User: The target is a lysozyme inhibitor LprI-like N-terminal domain-containing protein from Enterobacterales.

Target sequence: MKLFLFSIVFASFISSAANDNYSQIDELCRKNNPDINNSVVMGCADSASDDAKKSINESYKQIIRLIKSRYENDPDTANNELTRFELAQKSWLAYRENWCDSQGFLIGSPMYSICRMDENIARADALSDYFEHLTQ

Starting nanobody: EVQLVESGGGLVQPGGSLTLSCAASGFTSPLYVDAWYRQAPGKKRELVAAIFQTGNTIYMDSVKGRFTISRDNAKNSVYLQMNSLRAEDTAVYYCARLDLGAGSGYSWGQGTLVTVSS

This is the structural model for those sequences.
Amino acid sequence: MKLFLFSIVFASFISSAANDNYSQIDELCRKNNPDINNSVVMGCADSASDDAKKSINESYKQIIRLIKSRYENDPDTANNELTRFELAQKSWLAYRENWCDSQGFLIGSPMYSICRMDENIARADALSDYFEHLTQ
Amino acid sequence: EVQLVESGGGLVQPGGSLTLSCAASGFTSPLYVDAWYRQAPGKKRELVAAIFQTGNTIYMDSVKGRFTISRDNAKNSVYLQMNSLRAEDTAVYYCARLDLGAGSGYSWGQGTLVTVSS
């Protein structure tokens, strides 16, 4: 358990390798505006974030409905699993806000949006993959 | 295998209109941005327009008010409506999809030629 926490933290901090969302969004938005400033980059990151948040909400609702349906005749299990899943999502939201505010303050203003974009995209992928697995 | 297939290019007179279509297939990522790029002879490929899944759009300045990007999610297709065409709009137009997250980044169509000439 202790080693698991350290591995996750290092991977998150250094994970700018093969899938650099900021670099791709920056290329998309900056090539139309050669005098681009931080506010334009943040606006593009916020647009990608809005797409990811929609996906998070849709997947979250799908998983909630699946739990209720699967344990329709076992309300104690349904309530326990719904509570656990809801707490997982709330904990992730709290993590995202504190982590991204820290990066924004320590690194600079574009990171408030860029960090949230990256976290939202990763969470959207994770929830979509999880739902797909549960329906197999 | 992912595919983007453009159609709708052709010869058109200045001031005319043309609609480009792009059909996407084989993509599995739920998060993406659809875009049109163009490349004129002797010039670098440049972004023309992009559309995010929630409806936000980006346009290059020279096409704002004349071009409209749109998406039909049911057909998994993206469109570029080009109005008030000018000679400088002559280019090969490429459909592109940028997959976000664990995806592979950009995928590109084969291109469709638009020629604006009297």

Reply: Nothing here is measured: all structures and effects on binding are a model's predictions.

User: Numbering each chain sequentially, what does tyrosine in place of the nanobody's Ala50 do?

Reply: Predicted binding is much weaker. Ala50, in CDR2, rests against target Leu28, whereas the variant has no reliable placement. There is probably too little room for a ring.

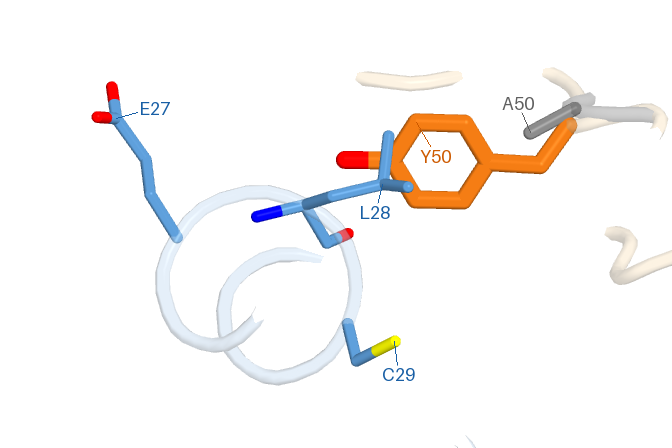
Tyrosine (orange) in place of Ala50 (gray), overlaid on the earlier pose, with target Glu27, Leu28 and Cys29 (blue). Throughout, dashed lines are the polar contacts of just the one model drawn; the text follows the consensus of the predictions, so the two can differ.

User: What about tryptophan in place of Phe52, with alanine in place of Gly101?

Reply: Predicted affinity falls sharply. Phe52 in CDR2 lies against target Ser47 and Ala48, and the backbone of Gly101 in CDR3 hydrogen-bonds to target Asn19 and Asn21. The variant cannot be placed confidently, and either enlargement could be responsible.

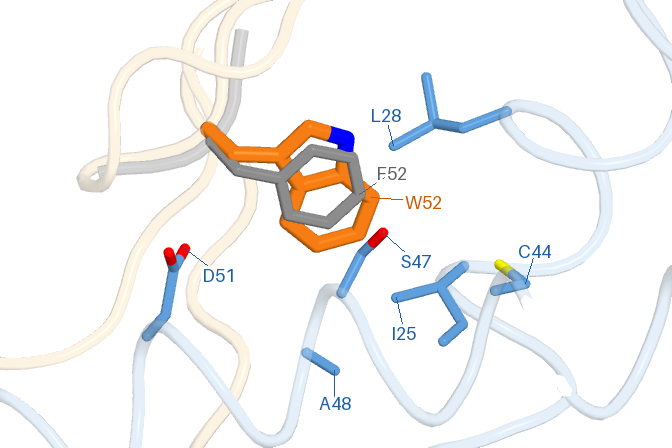
Tryptophan in place of Phe52, with target Leu28, Cys44, Ser47 and Ala48.

User: And lysine in place of Pro30?

Reply: Predicted binding is stronger. Pro30, in CDR1, only grazes target Ser55, while lysine's long, positive side chain forms a salt bridge with target Glu132, a plausible source of the gain. This design becomes the reference for further substitutions.

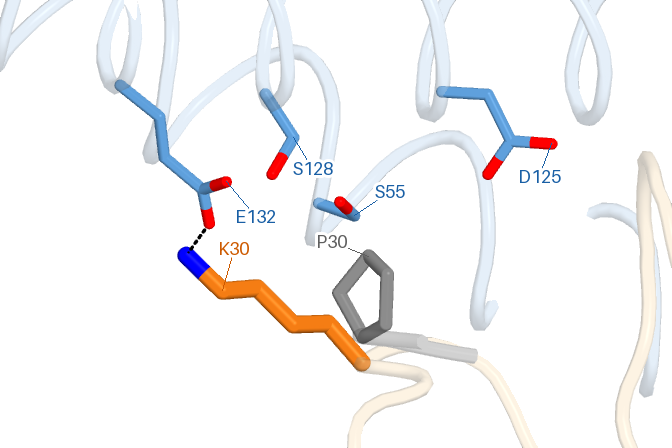
Lysine in place of Pro30, with target Ser55 and Glu132.

User: How does phenylalanine in place of Ile58 fare?

Reply: Predicted affinity is essentially unchanged. Both hydrophobic side chains sit against target Cys44 from this CDR2 position, so the ring seems to add little. The reference keeps isoleucine.

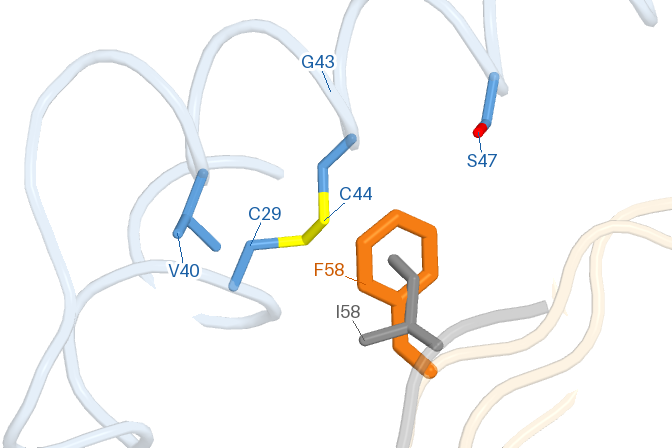
Phenylalanine in place of Ile58, with target Cys29, Val40 and Cys44.

User: What of asparagine in place of Thr54, plus tyrosine in place of Gly101?

Reply: The pair is predicted to impair binding. Asparagine keeps threonine's backbone hydrogen bond to target Asp51, but trades its other contacts with Asp51 and Lys54 for target Ser47 and Asp50. Tyrosine meets target Ser55, Ala124 and Asp125, giving up glycine's bond to Asn21. Despite some gains elsewhere, the nanobody's Lys30 loses its salt bridge, so the new contacts may not repay the old.

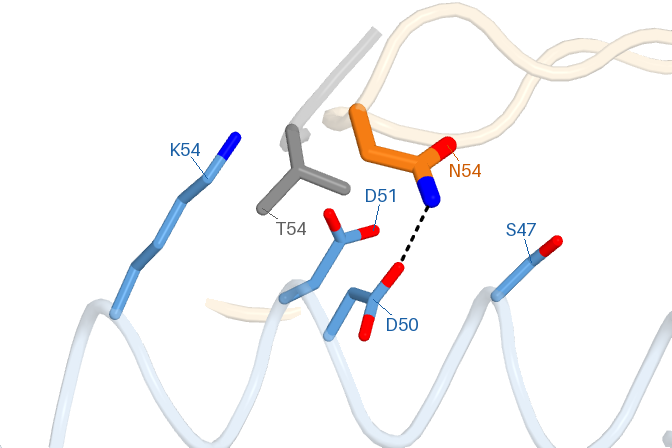
Asparagine in place of Thr54, with target Ser47, Asp50, Asp51 and Lys54.

User: And tyrosine in place of Thr54, with alanine in place of Tyr106?

Reply: Predicted binding is weaker. Tyr54 gains a hydrogen bond to target Glu58 but lacks threonine's side-chain bond to target Asp51. In CDR3, alanine sheds Tyr106's faint contacts with target Glu27 and Leu28. Either loss could matter.

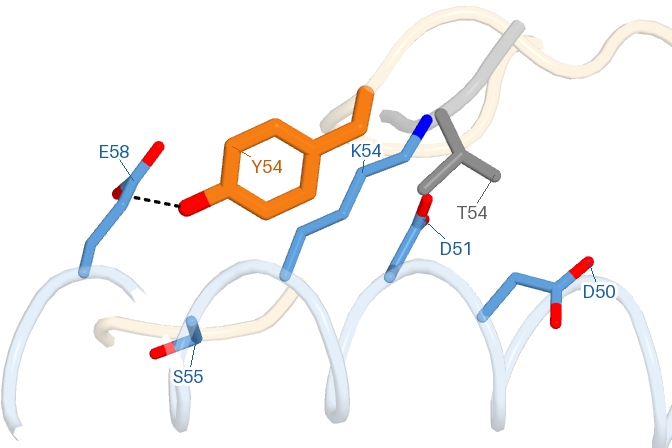
Tyrosine in place of Thr54, with target Asp51, Lys54 and Glu58.

User: The next round has aspartate in place of Lys30 and asparagine in place of Phe52. What happens?

Reply: Predicted affinity falls steeply, and no dependable pose emerges. Aspartate would put a negative charge where lysine pairs with target Glu132, and asparagine removes the ring lying on target Ser47, Ala48 and Asp51. Both are plausible causes.

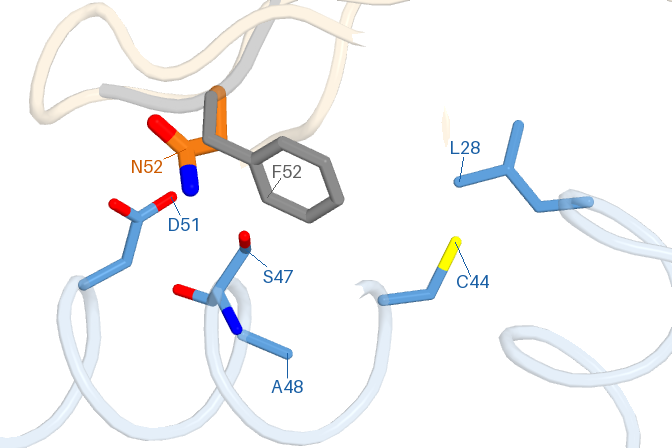
Asparagine in place of Phe52, overlaid on the earlier pose, with target Ser47, Ala48 and Asp51.

User: What about valine in place of Lys30, with isoleucine in place of Val33?

Reply: Predicted affinity rises, and both CDR1 substitutions enter the reference. Val30 gives up the salt bridge and merely brushes target Ser55 and Ser128, while position 33 shifts its light contact from target Leu28 to Ile25. Elsewhere, the nanobody's Ile58 settles against target Leu28 and Lys31, and its Asp61 forms a salt bridge with that lysine. These indirect gains may explain the result, though neither substitution can be credited alone.

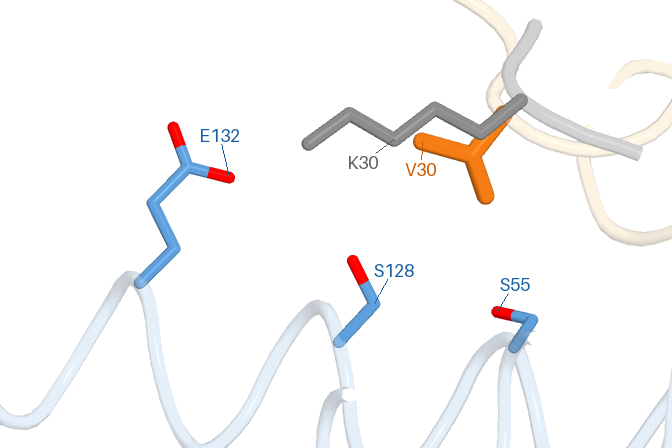
Valine in place of Lys30, with target Ser55, Ser128 and Glu132.

User: And phenylalanine in place of Ile58 again, now with proline in place of Ala102?

Reply: Predicted binding is far weaker. Phe58 only skims target Asn32, losing isoleucine's packing against target Leu28, Lys31 and Cys44, and the nanobody's Asp61 salt bridge disappears. Proline, which has no backbone NH, loses alanine's backbone bond to target Asp125. Phenylalanine's earlier neutral result comes from a different reference, so proline cannot take all the blame with certainty.

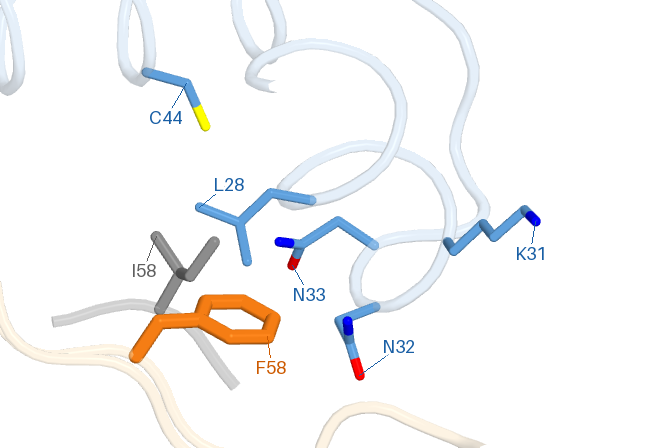
Phenylalanine in place of Ile58, with target Leu28, Lys31, Asn32 and Cys44.

User: What follows from serine in place of Gln53 and isoleucine in place of Tyr106?

Reply: They are predicted to impair binding severely. In the reference, Gln53 packs against target Asp51 and bonds to it through the backbone, while Tyr106 leans on target Gln24. Smaller side chains may lose that packing, but the variant has no trustworthy pose to show it.

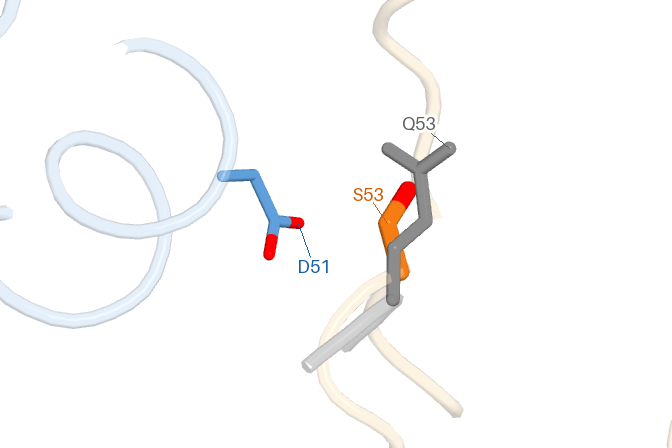
Serine in place of Gln53, with target Asp51.

User: And proline in place of Ser104?

Reply: Predicted affinity falls a long way. Serine lightly touches target Asp20, Asn21 and Gln24, whereas proline makes no lasting contact. The nanobody's Leu47, Ile58 and Asp61 also lose contacts with target Lys31 or Asn32, suggesting that proline in this version of CDR3 alters how the nanobody sits.

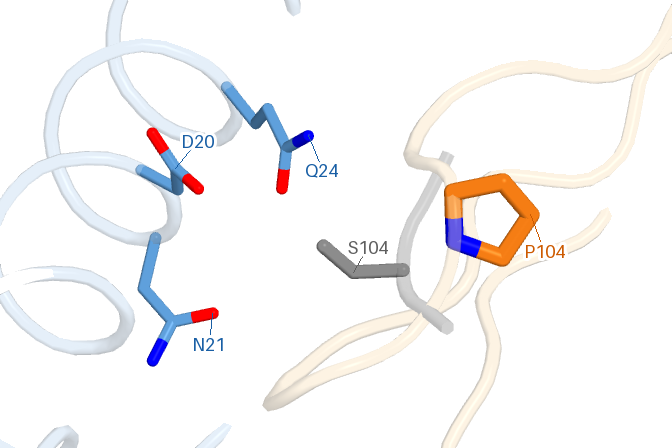
Proline in place of Ser104, with target Asp20, Asn21 and Gln24.

User: What does arginine in place of Gly103 do?

Reply: Predicted binding is weaker. Glycine has no stable target contact, arginine just reaches target Asp20, and the nanobody's Leu100 gains a backbone bond to target Asn21. These contacts do not explain the decline.

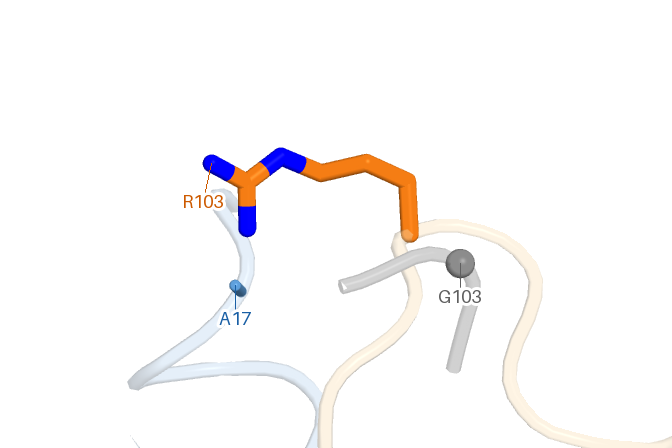
Arginine in place of Gly103, with target Ala17.

User: How about tyrosine in place of Phe52, with asparagine in place of Tyr106?

Reply: This round is predicted to impair binding greatly, leaving the pose uncertain. The added hydroxyl may not fit where Phe52 meets target Ser47, Ala48 and Asp51, or losing Tyr106's ring against target Gln24 may be costly.

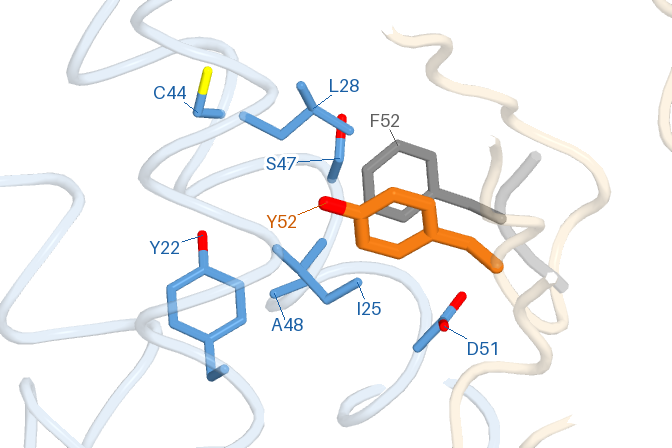
Tyrosine in place of Phe52, with target Cys44, Ser47, Ala48 and Asp51.

User: And histidine in place of Leu98, with tyrosine in place of Gly105?

Reply: Predicted binding is much weaker. Leu98 fits against target Gln24 and Ile25, while the more polar histidine only grazes Gln24 and Leu28. Tyr105 adds just a glancing contact with target Ala18. The pose shifts and the nanobody's Leu47 and Ile58 lose contacts, perhaps because CDR3 accommodates one or both rings poorly.

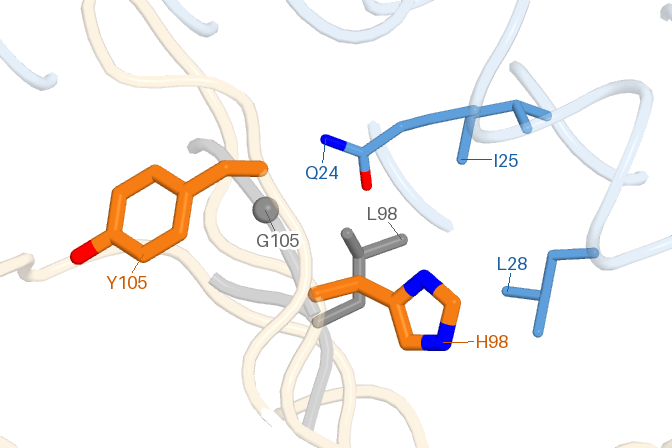
Histidine in place of Leu98 and tyrosine in place of Gly105, with target Gln24, Ile25 and Leu28.

User: What about arginine in place of Gly103 together with proline in place of Ser104?

Reply: Together they are predicted to improve binding, although each alone impairs it, and both join the reference. Proline now packs against target Asp20, Asn21 and Gln24, which serine only brushes, and the nanobody's Leu47 gains contact with target Lys31. Arginine, like glycine, has no steady partner. Replacing the flexible glycine may favor a loop shape that presents the proline ring to the target.

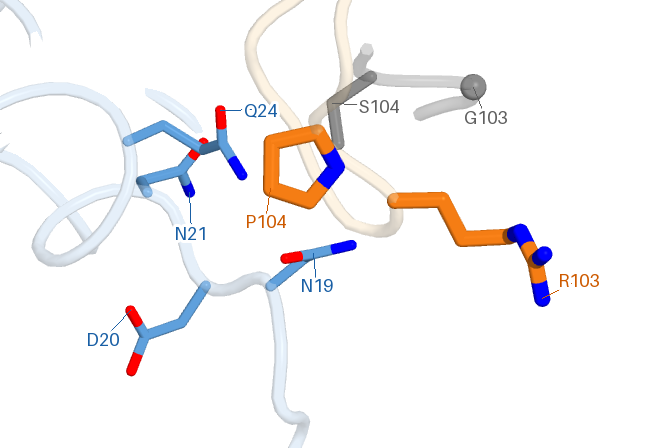
Arginine in place of Gly103 and proline in place of Ser104, with target Asp20, Asn21 and Gln24.

User: And tyrosine in place of Leu31?

Reply: Predicted affinity falls sharply. Leu31, in CDR1, nestles among target Asp51, Ala52, Ile121 and Ala124, all on helices. The variant has no reliable placement, probably because tyrosine is too large for that space.

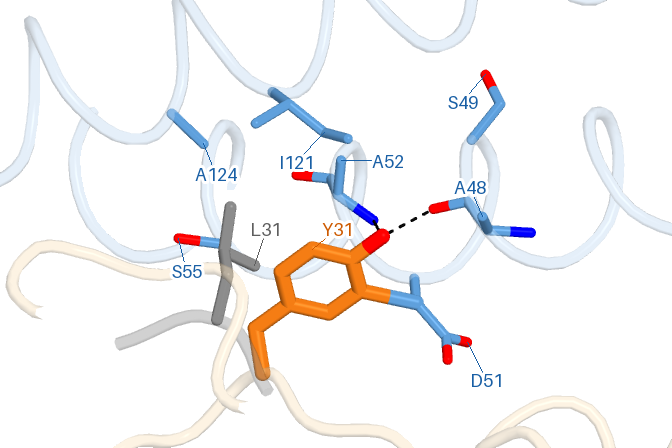
Tyrosine in place of Leu31, with target Asp51, Ala52, Ile121 and Ala124.

User: What of serine in place of Thr54, with glutamine in place of Leu98?

Reply: Predicted binding is far weaker. Serine keeps the hydrogen bonds to target Asp51 but, lacking threonine's methyl, loses the packing against Asp51 and Lys54. Glutamine adds hydrogen bonds to target Gln24, yet the nanobody's Gly101 loses its bond to target Asn21, and its Pro104 no longer packs against target Asp20 and Asn21. The extra polar contacts apparently do not compensate.

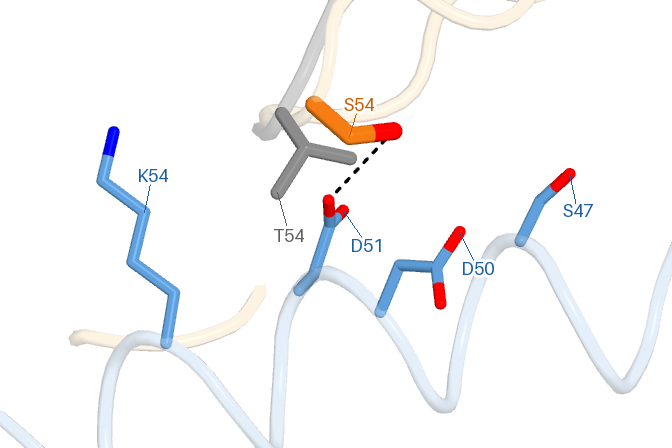
Serine in place of Thr54, with target Asp51 and Lys54.

User: Which design is best overall?

Reply: The one with valine in place of Pro30, isoleucine in place of Val33, arginine in place of Gly103 and proline in place of Ser104. Its predicted binding is far stronger than the starting nanobody's, and its interface is modelled with confidence.

Its sequence: EVQLVESGGGLVQPGGSLTLSCAASGFTSVLYIDAWYRQAPGKKRELVAAIFQTGNTIYMDSVKGRFTISRDNAKNSVYLQMNSLRAEDTAVYYCARLDLGARPGYSWGQGTLVTVSS

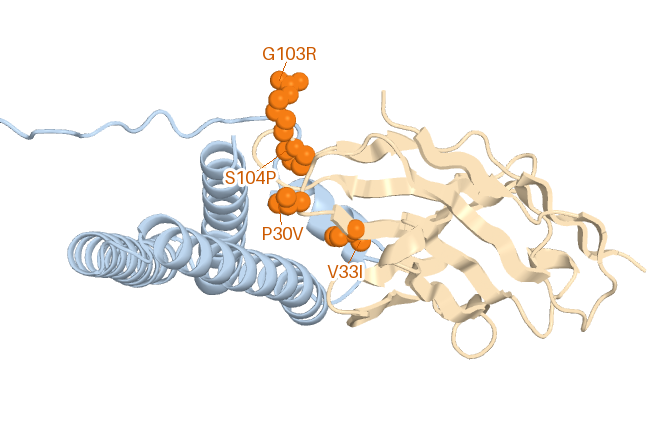
The whole final complex, with the target pale blue, the nanobody pale orange and the substituted side chains as orange spheres.

User: What does this target want from a binder?

Reply: The predictions favor closely fitting hydrophobic side chains against its helices. The nanobody's Leu31 and Leu100 meet target Ile121; its Ala50, Ile58 and framework Leu47 cover target Leu28; its Phe52 lies along target Cys44, Ser47, Ala48 and Asp51; and its Leu98 rests on target Gln24.

They also favor polar anchors: the nanobody's Thr54 and Gln53 backbone bonding to target Asp51, its Asn56 to target Ser47, and its Gly101 backbone to target Asn21. Nanobody Val30 with Ile33 is preferred to a salt bridge from position 30, and Arg103 and Pro104 are favored only as a pair.

The predictions argue against tyrosine at nanobody positions 31 and 50. Every replacement of its Phe52, Thr54, Leu98, Gly101 or Tyr106 also lowers predicted affinity, though always alongside another substitution, so those cautions are less certain.